Mutating a minibinder against a putative DNA-binding protein from Shewanella

The target was a putative DNA-binding protein from Shewanella, possibly just one domain of it, and the binder was a helical protein of 63 residues. Nothing here was measured: every structure and every effect on binding was computed.

Target sequence: MNIARVKKLVDDLQAEMPFIRRLNSKQDYLAALNLVEALIDDLDANALLLDLLVLRINEYEEQSDEFKDFNNAVKNTDKGTAVLRVLMDQHGLKVTDFQHEIGDATTVSLIIDEKMPLSLAQRQKLAMRFNIPSAIFI

Starting binder: MSEREREIRYLRARLKIVEKSKGDPDRRVFLSFVLREAIEAAENGGSVREVLSAFGLEDLARR

The two are predicted to dock like this:
């Protein structure tokens, strides 16, 4: 291994892509996202560069005030009701289509309107029906 | 590339970022689910924004 050659290659990378060391602005962040988008077609060939970019993007998202509302939404969303609404829309399902998992149309309507919570048993049955991890409902 | 294809490509990039993240596994599983549903919506002519807004995750949308 030629350390002088390695250092030269790293210097050249940083000259071409100054933000690879740290994303210091929204502009750097958007550039990093665009580059990930360009590299995802060949994950094996681009694995090292993708790993570096993903690390920097995750660091930026964790520290940035811009992402506080996003991070709070991930923690605070009633995942069960929201998952149910999305699955109904994606599968063309109606409130009458959950007799086995939930109950009658009135009960399903109350749950969708957030006037009644999904029970643990209802969440488990929904997870089984849609073949998704039960942790997503909890 | 069409607007729809651009949106799907962006969501796949976001999914890759989530899948490679090292933090909380439950966060990774949840965000992966939401992004996969959003990609499915985009592929089937549905609304990506409606999927994301159901979870308050509109910031995942392409700007």
């Amino acid at each position: 291994m030629n350390i002088a050659r390695v250092k030269k290659l790293v210097d050249d990378l940083q000259a071409e892509m100054p933000f690879i060391r740290r994303l210091n602005s929204k502009q750097d962040y958007l550039a990093a996202l665009n580059l990930v988008e360009a590299l995802i077609d060949d994950l094996d060939a681009n694995a090292l560069l993708l790993d570096l970019l993903v690390l920097r993007i995750n660091e930026y998202e964790e520290q940035s005030d811009e992402f506080k509302d996003f991070n709070n939404a991930v923690k605070n969303t009633d995942k069960g009701t929201a998952v149910l609404r999305v699955l109904m829309d994606q599968h063309g399902l109606k409130v009458t289509d959950f007799q086995h998992e939930i109950g009658d149309a009135t009960t399903v309507s109350l749950i969708i309107d957030e006037k009644m919570p999904l029970s643990l048993a209802q969440r488990q049955k929904l997870a089984m029906r849609f073949n998704i991890p039960s942790a997503i409902f909890i | 590339m069409s607007e729809r294809e651009r949106e799907i490509r962006y969501l796949r990039a976001r999914l890759k970022i989530v899948e490679k993240s090292k933090g909380d596994p439950d966060r990774r599983v949840f965000l992966s689910f939401v992004l996969r549903e959003a990609i499915e919506a985009a592929e089937n002519g549905g609304s990506v924004r409606e999927v994301l807004s159901a979870f308050g995750l509109e910031d995942l949308a392409r700007r």

The site was mostly helical and had two main faces. The binder's first helix lay on a hydrophobic strip formed by target Val36, Ile40, Val54 and Ile57, bordered by the acids Glu37, Asp41, Asp51 and Glu61. Its other three helices met a largely nonpolar surface that included target Phe70, Val83, Val86 and Ile136. Each candidate was made from the working design, meaning the best so far, and compared with it. Mutations always refer to the binder.

According to the structural model, E37Q/A41L/L57I left binding essentially unaffected. In the second helix, binder Glu37 had rested on target Val86 and made a backbone hydrogen bond to Gln90, whereas the glutamine only grazed Gln90. Leu41 found no lasting partner, and Ile57, in the fourth helix, sat on target Phe70 as leucine had. The starting binder was kept.

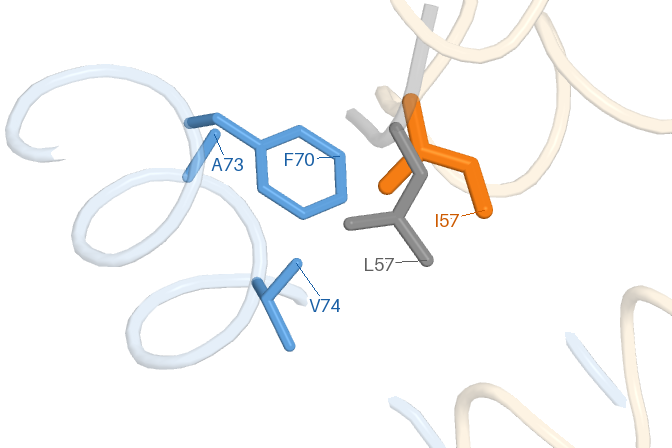
L57I near target Phe70, Ala73 and Val74, with the old side chain gray, the new one orange and target residues blue. Each close-up shows one of several predicted models, with close polar atoms joined by dashes; the text counts only contacts that most of the models share.

F33M was predicted to be unfavorable for binding. Phe33, in the binder's second helix, had spanned target Val83, Leu87, Ile132 and Ile136, and methionine reached only Val83. Binder Val29 also left target Ile136. The flexible chain apparently gave up the ring's coverage without compensation nearby, and it was dropped.

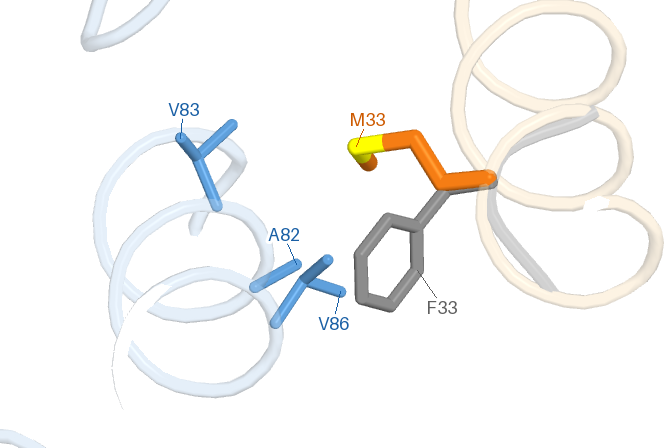
F33M near target Ala82, Val83 and Val86, with the old binder laid onto the new pose.

With D59Q introduced, the predicted affinity rose. Asp59, in the binder's fourth helix, had touched only target Phe70. Glutamine lay against both Phe67 and Phe70 and hydrogen-bonded to the backbone of Glu66, although binder Arg62 lost its salt bridge to target Glu37. A longer, neutral side chain able to donate a hydrogen bond probably suited this aromatic and acidic corner better than a carboxylate. This became the working design.

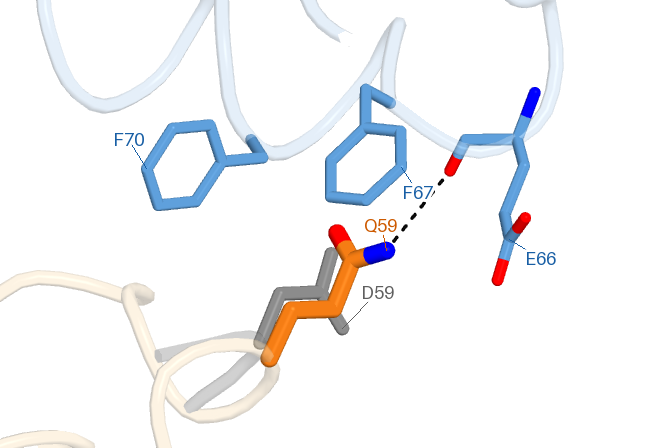
D59Q beside target Glu66, Phe67 and Phe70.

The binder with F33Y was expected to bind about as avidly as the working design. Tyrosine kept the ring's contacts with target Ile132 and Ile136 but lost Val83 and Leu87, while the first helix traded some contacts for others. The added hydroxyl seemed tolerable but brought no clear benefit, so Phe33 stayed.

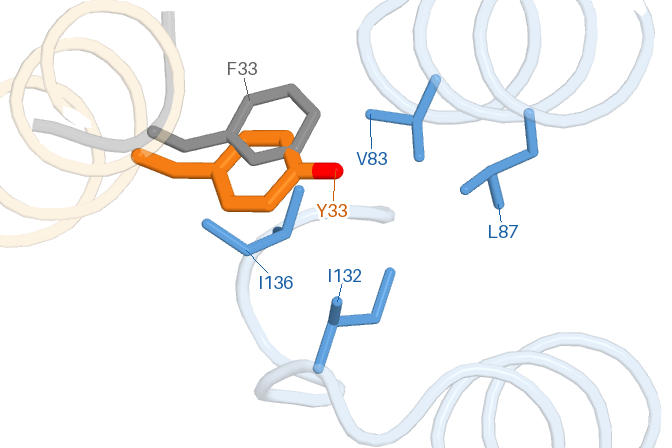
F33Y with target Val83, Leu87, Ile132 and Ile136.

By the model's reckoning, the I17A variant was about as good a binder as the working design. Ile17, in the first helix, had covered target Val36, Val54 and Ile57. Alanine met Val54 and Leu55 in a shifted pose, where binder Arg6 took over from Arg9 in pairing with target Asp41. The rearrangement may have offset the loss of bulk. The mutation was not retained.

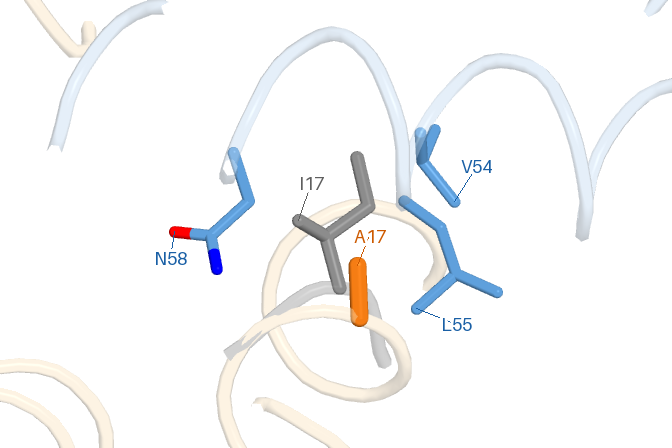
I17A near target Val54, Leu55 and Asn58, with the old binder laid onto the new pose.

In the structural model, K20R increased binding. Lys20, late in the binder's first helix, had formed a salt bridge with target Asp51 and leaned on Leu50 and Val54. Arginine kept Asp51 and Val54, and neighboring binder Ser21 gained a hydrogen bond to target Asn58. The broader guanidinium group may have engaged the acid while seating the helix end better. K20R joined D59Q in the working design.

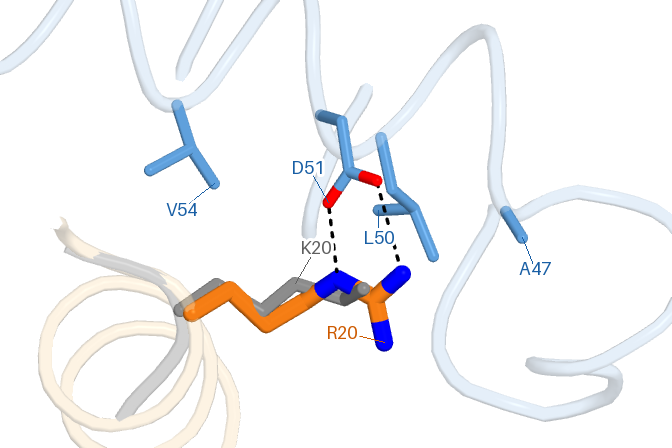
K20R among target Ala47, Leu50, Asp51 and Val54.

The computed effect of E37R/L57V/L60V on binding was unfavorable. Binder Arg37 preserved the hydrogen bonds to target Gln90 and added packing there and on Val86, and both valines still touched target Phe70. These contacts did not explain the decline. Shorter side chains may have covered Phe70 less well, but no mutation could be singled out, and all three were discarded.

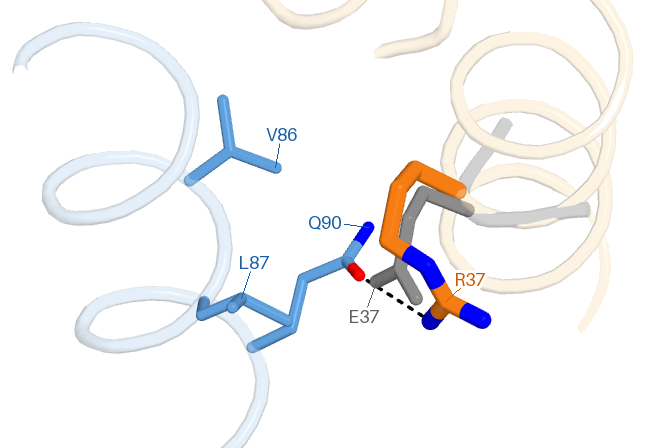
E37R beside target Val86, Leu87 and Gln90.

With R9Y/R14I/A41G introduced, the predicted affinity fell sharply, and the model could not place the binder reliably. In the first helix, Arg9 had paired with target Asp41 and hydrogen-bonded to the Glu37 backbone, while Arg14 had bonded to Tyr29 and paired with Glu61. Binder Ala41 had only brushed target Gln90. Removing two positive charges from an acidic face was the likeliest cause, though glycine could also have loosened the second helix. The set was rejected.

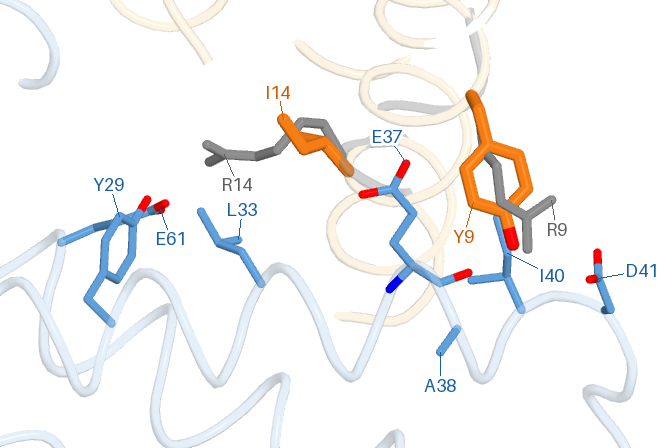
R9Y and R14I laid onto the earlier pose, near target Tyr29, Glu37, Asp41 and Glu61.

The binder with E37L was expected to bind about as avidly as the working design. Leucine lost the glutamate's side-chain hydrogen bond to target Gln90 but kept the backbone one, which needs no particular side chain. The acid therefore seemed dispensable, but with nothing gained it stayed.

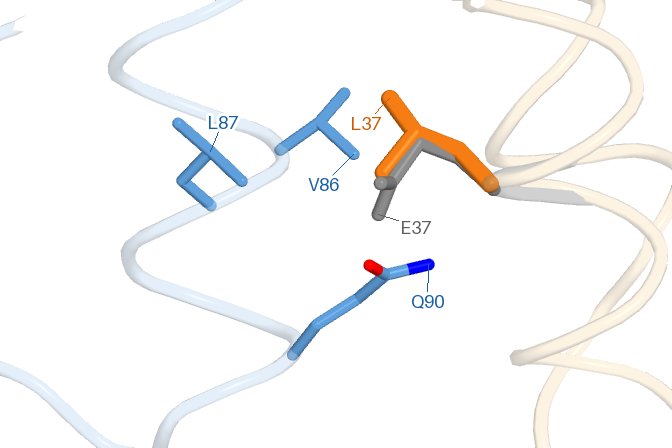
E37L beside target Val86, Leu87 and Gln90.

By the model's reckoning, I17T/F55Y/L57F made a far weaker binder, and one with a different pose. Binder Phe55, in the third helix, had sat on target Ala82, Val83 and Val86, but tyrosine lay at Pro117 and Ser119 instead. Thr17 held only target Val54, and Phe57 met Glu61, Phe67 and Phe70. Added polarity and bulk at three hydrophobic contacts may together have spoiled the fit. None was kept.

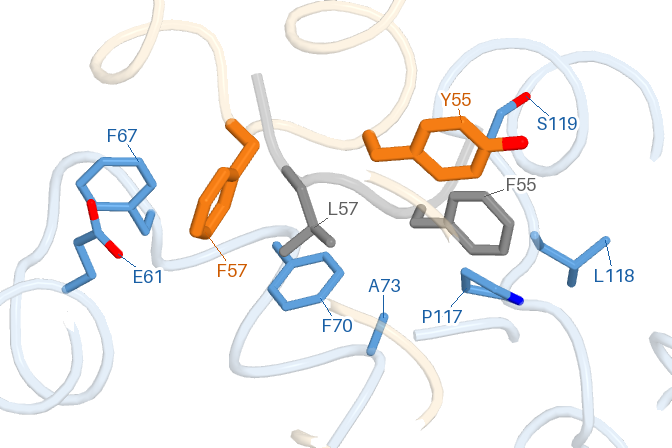
F55Y and L57F with target Glu61, Phe67, Phe70, Pro117 and Ser119.

According to the structural model, I17T alone decreased binding. Threonine retained target Val54 and Ile57 but lost Val36, and binder Ser21 lost its bond to target Asn58. Since alanine had been tolerated in an earlier background, size alone was an unlikely explanation, and a hydroxyl on the hydrophobic strip may have been the cost. Ile17 stayed.

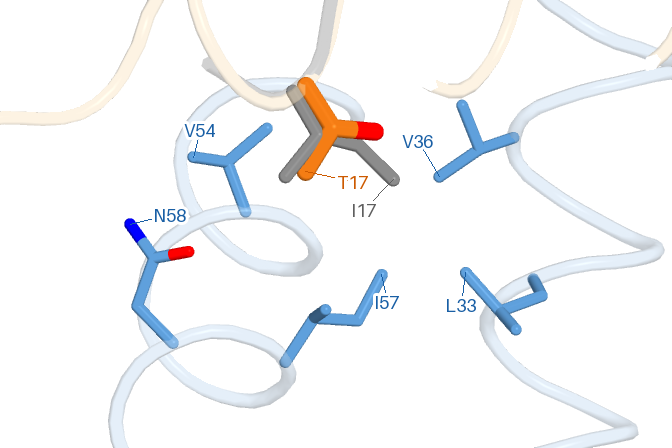
I17T among target Leu33, Val36, Val54, Ile57 and Asn58.

Y10S was also computed to be unfavorable for binding. Tyr10, in the binder's first helix, had only skimmed target Leu33 and Glu37, and serine skimmed Glu37 alone. Such faint contacts did not account for the result, though serine's lower helix propensity might have contributed. The tyrosine was kept.

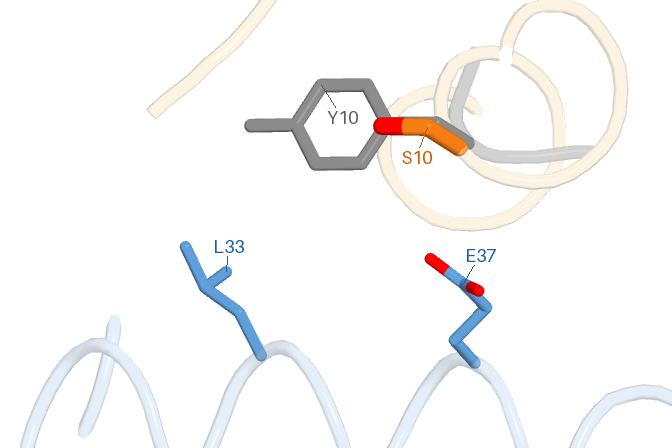
Y10S near target Leu33 and Glu37.

With R20N introduced, the predicted affinity fell. Asparagine still lay on target Val54 and made a backbone hydrogen bond to Asn58, but the salt bridge to Asp51 was gone. A short, neutral side chain apparently could not replace that charge pair, so Arg20 remained.

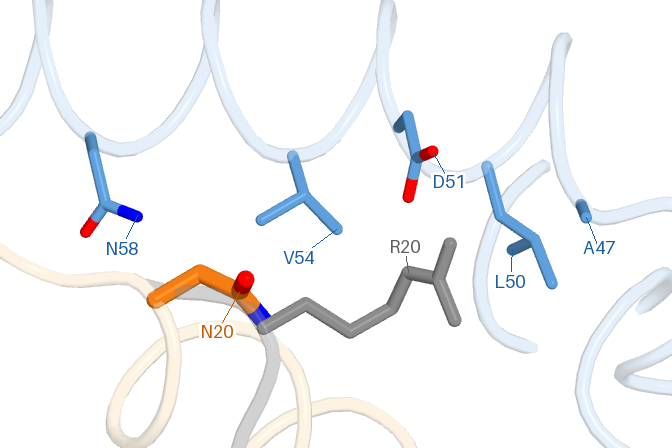
R20N among target Ala47, Leu50, Asp51, Val54 and Asn58.

The binder with F33T was expected to bind about as avidly as the working design. Threonine touched target Val83 and Val86, giving up Leu87, Ile132 and Ile136. Meanwhile binder Phe30 gained target Thr77, Ala82 and Val83. A small branched residue seemed to let this nearby ring settle in, a compensation not seen with methionine. The working design was unchanged.

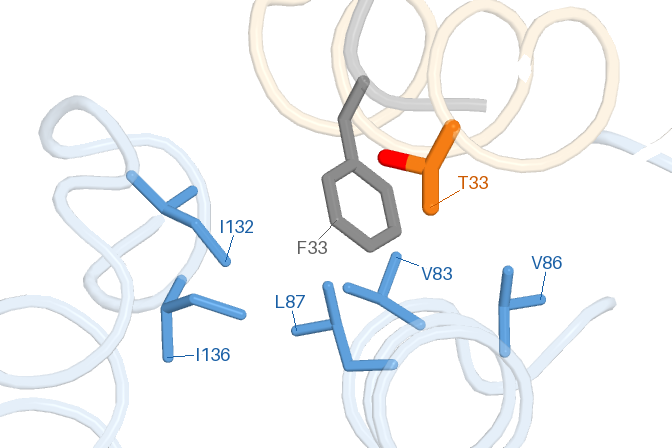
F33T with target Val83, Val86, Leu87, Ile132 and Ile136.

By the model's reckoning, the R20Y variant was a much weaker binder than the working design. Tyrosine lay against target Asp51 and Val54 without a salt bridge, and binder Ser21 lost target Asn58. As with asparagine, the missing charge probably mattered, and a rigid ring crowding the acid may have added to the penalty. It was discarded.

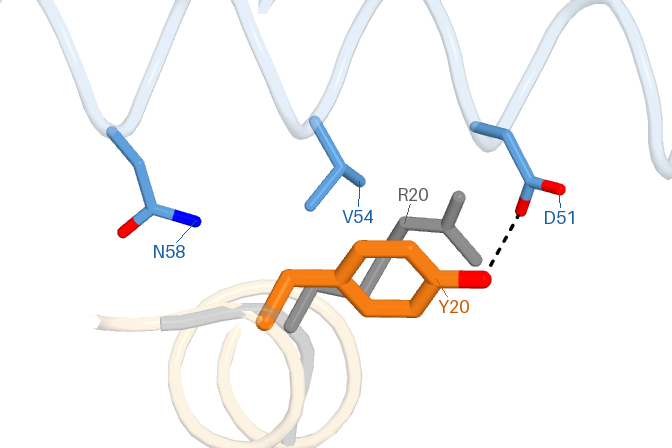
R20Y near target Asp51, Val54 and Asn58, with the old binder laid onto the new pose.

In the structural model, F33V/A41Q/A54N increased binding. Like threonine, binder Val33 sat on target Val83 and Val86, and binder Phe30 again gained Thr77, Ala82 and Val83. Gln41 and Asn54, in the second and third helices, made no persistent target contact where the alanines had made only faint ones. Valine may have offered threonine's shape without its hydroxyl, but it was not tried alone, so the gain belonged to the set. All three were carried forward.

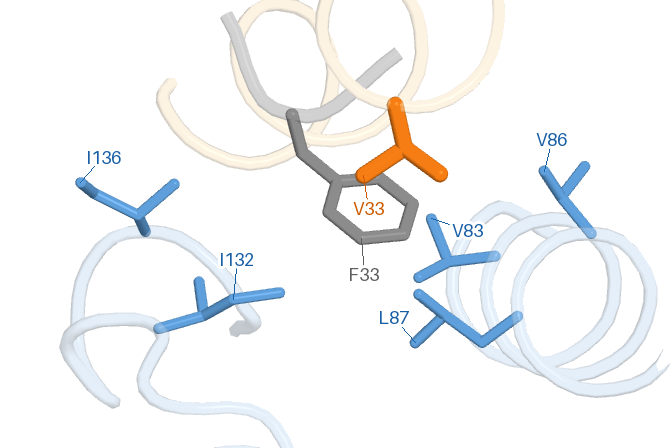
F33V with target Val83, Val86, Leu87, Ile132 and Ile136.

The best design overall was thus K20R/F33V/A41Q/A54N/D59Q. It was predicted to bind far better than the starting binder, with a confidently modelled interface.

Final binder: MSEREREIRYLRARLKIVERSKGDPDRRVFLSVVLREAIEQAENGGSVREVLSNFGLEQLARR

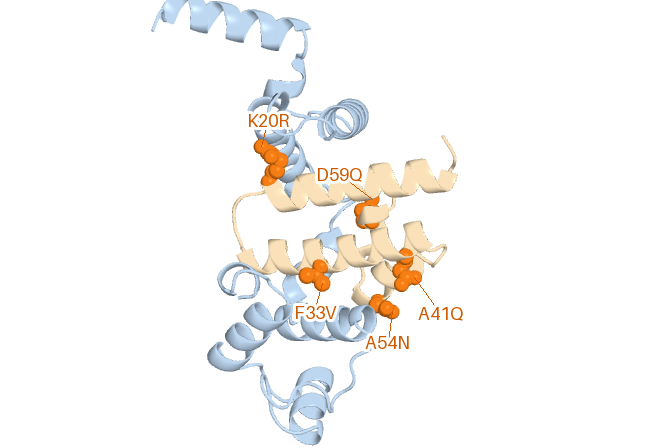
The final complex, with the target pale blue, the binder pale orange and side chains that differ from the start as orange spheres.

Along the target's acidic face, the predictions favored positive charge: binder Arg20 against target Asp51 most clearly, with Arg9 at Asp41 and Arg14 at Glu61 tested only within a group. Between them, binder position 17 suited a nonpolar side chain on target Val36, Val54 and Ile57. On the other face, the best model placed binder Phe30, Val33 and Phe55 over target Ala82, Val83 and Val86, and binder Leu31, Leu57 and Leu60 around target Phe70. Position 33 accepted either an aromatic ring or a small branched residue, and position 59 preferred neutral glutamine to aspartate beside target Glu66 and Phe67. The binder's own Glu37 was replaceable.

The predictions argued against uncharged replacements at binder position 20, threonine at 17, methionine at 33 and serine at 10. Less certainly, because they came in combinations, they also disfavored removing both Arg9 and Arg14, shortening both Leu57 and Leu60, and enlarging positions 55 and 57 together.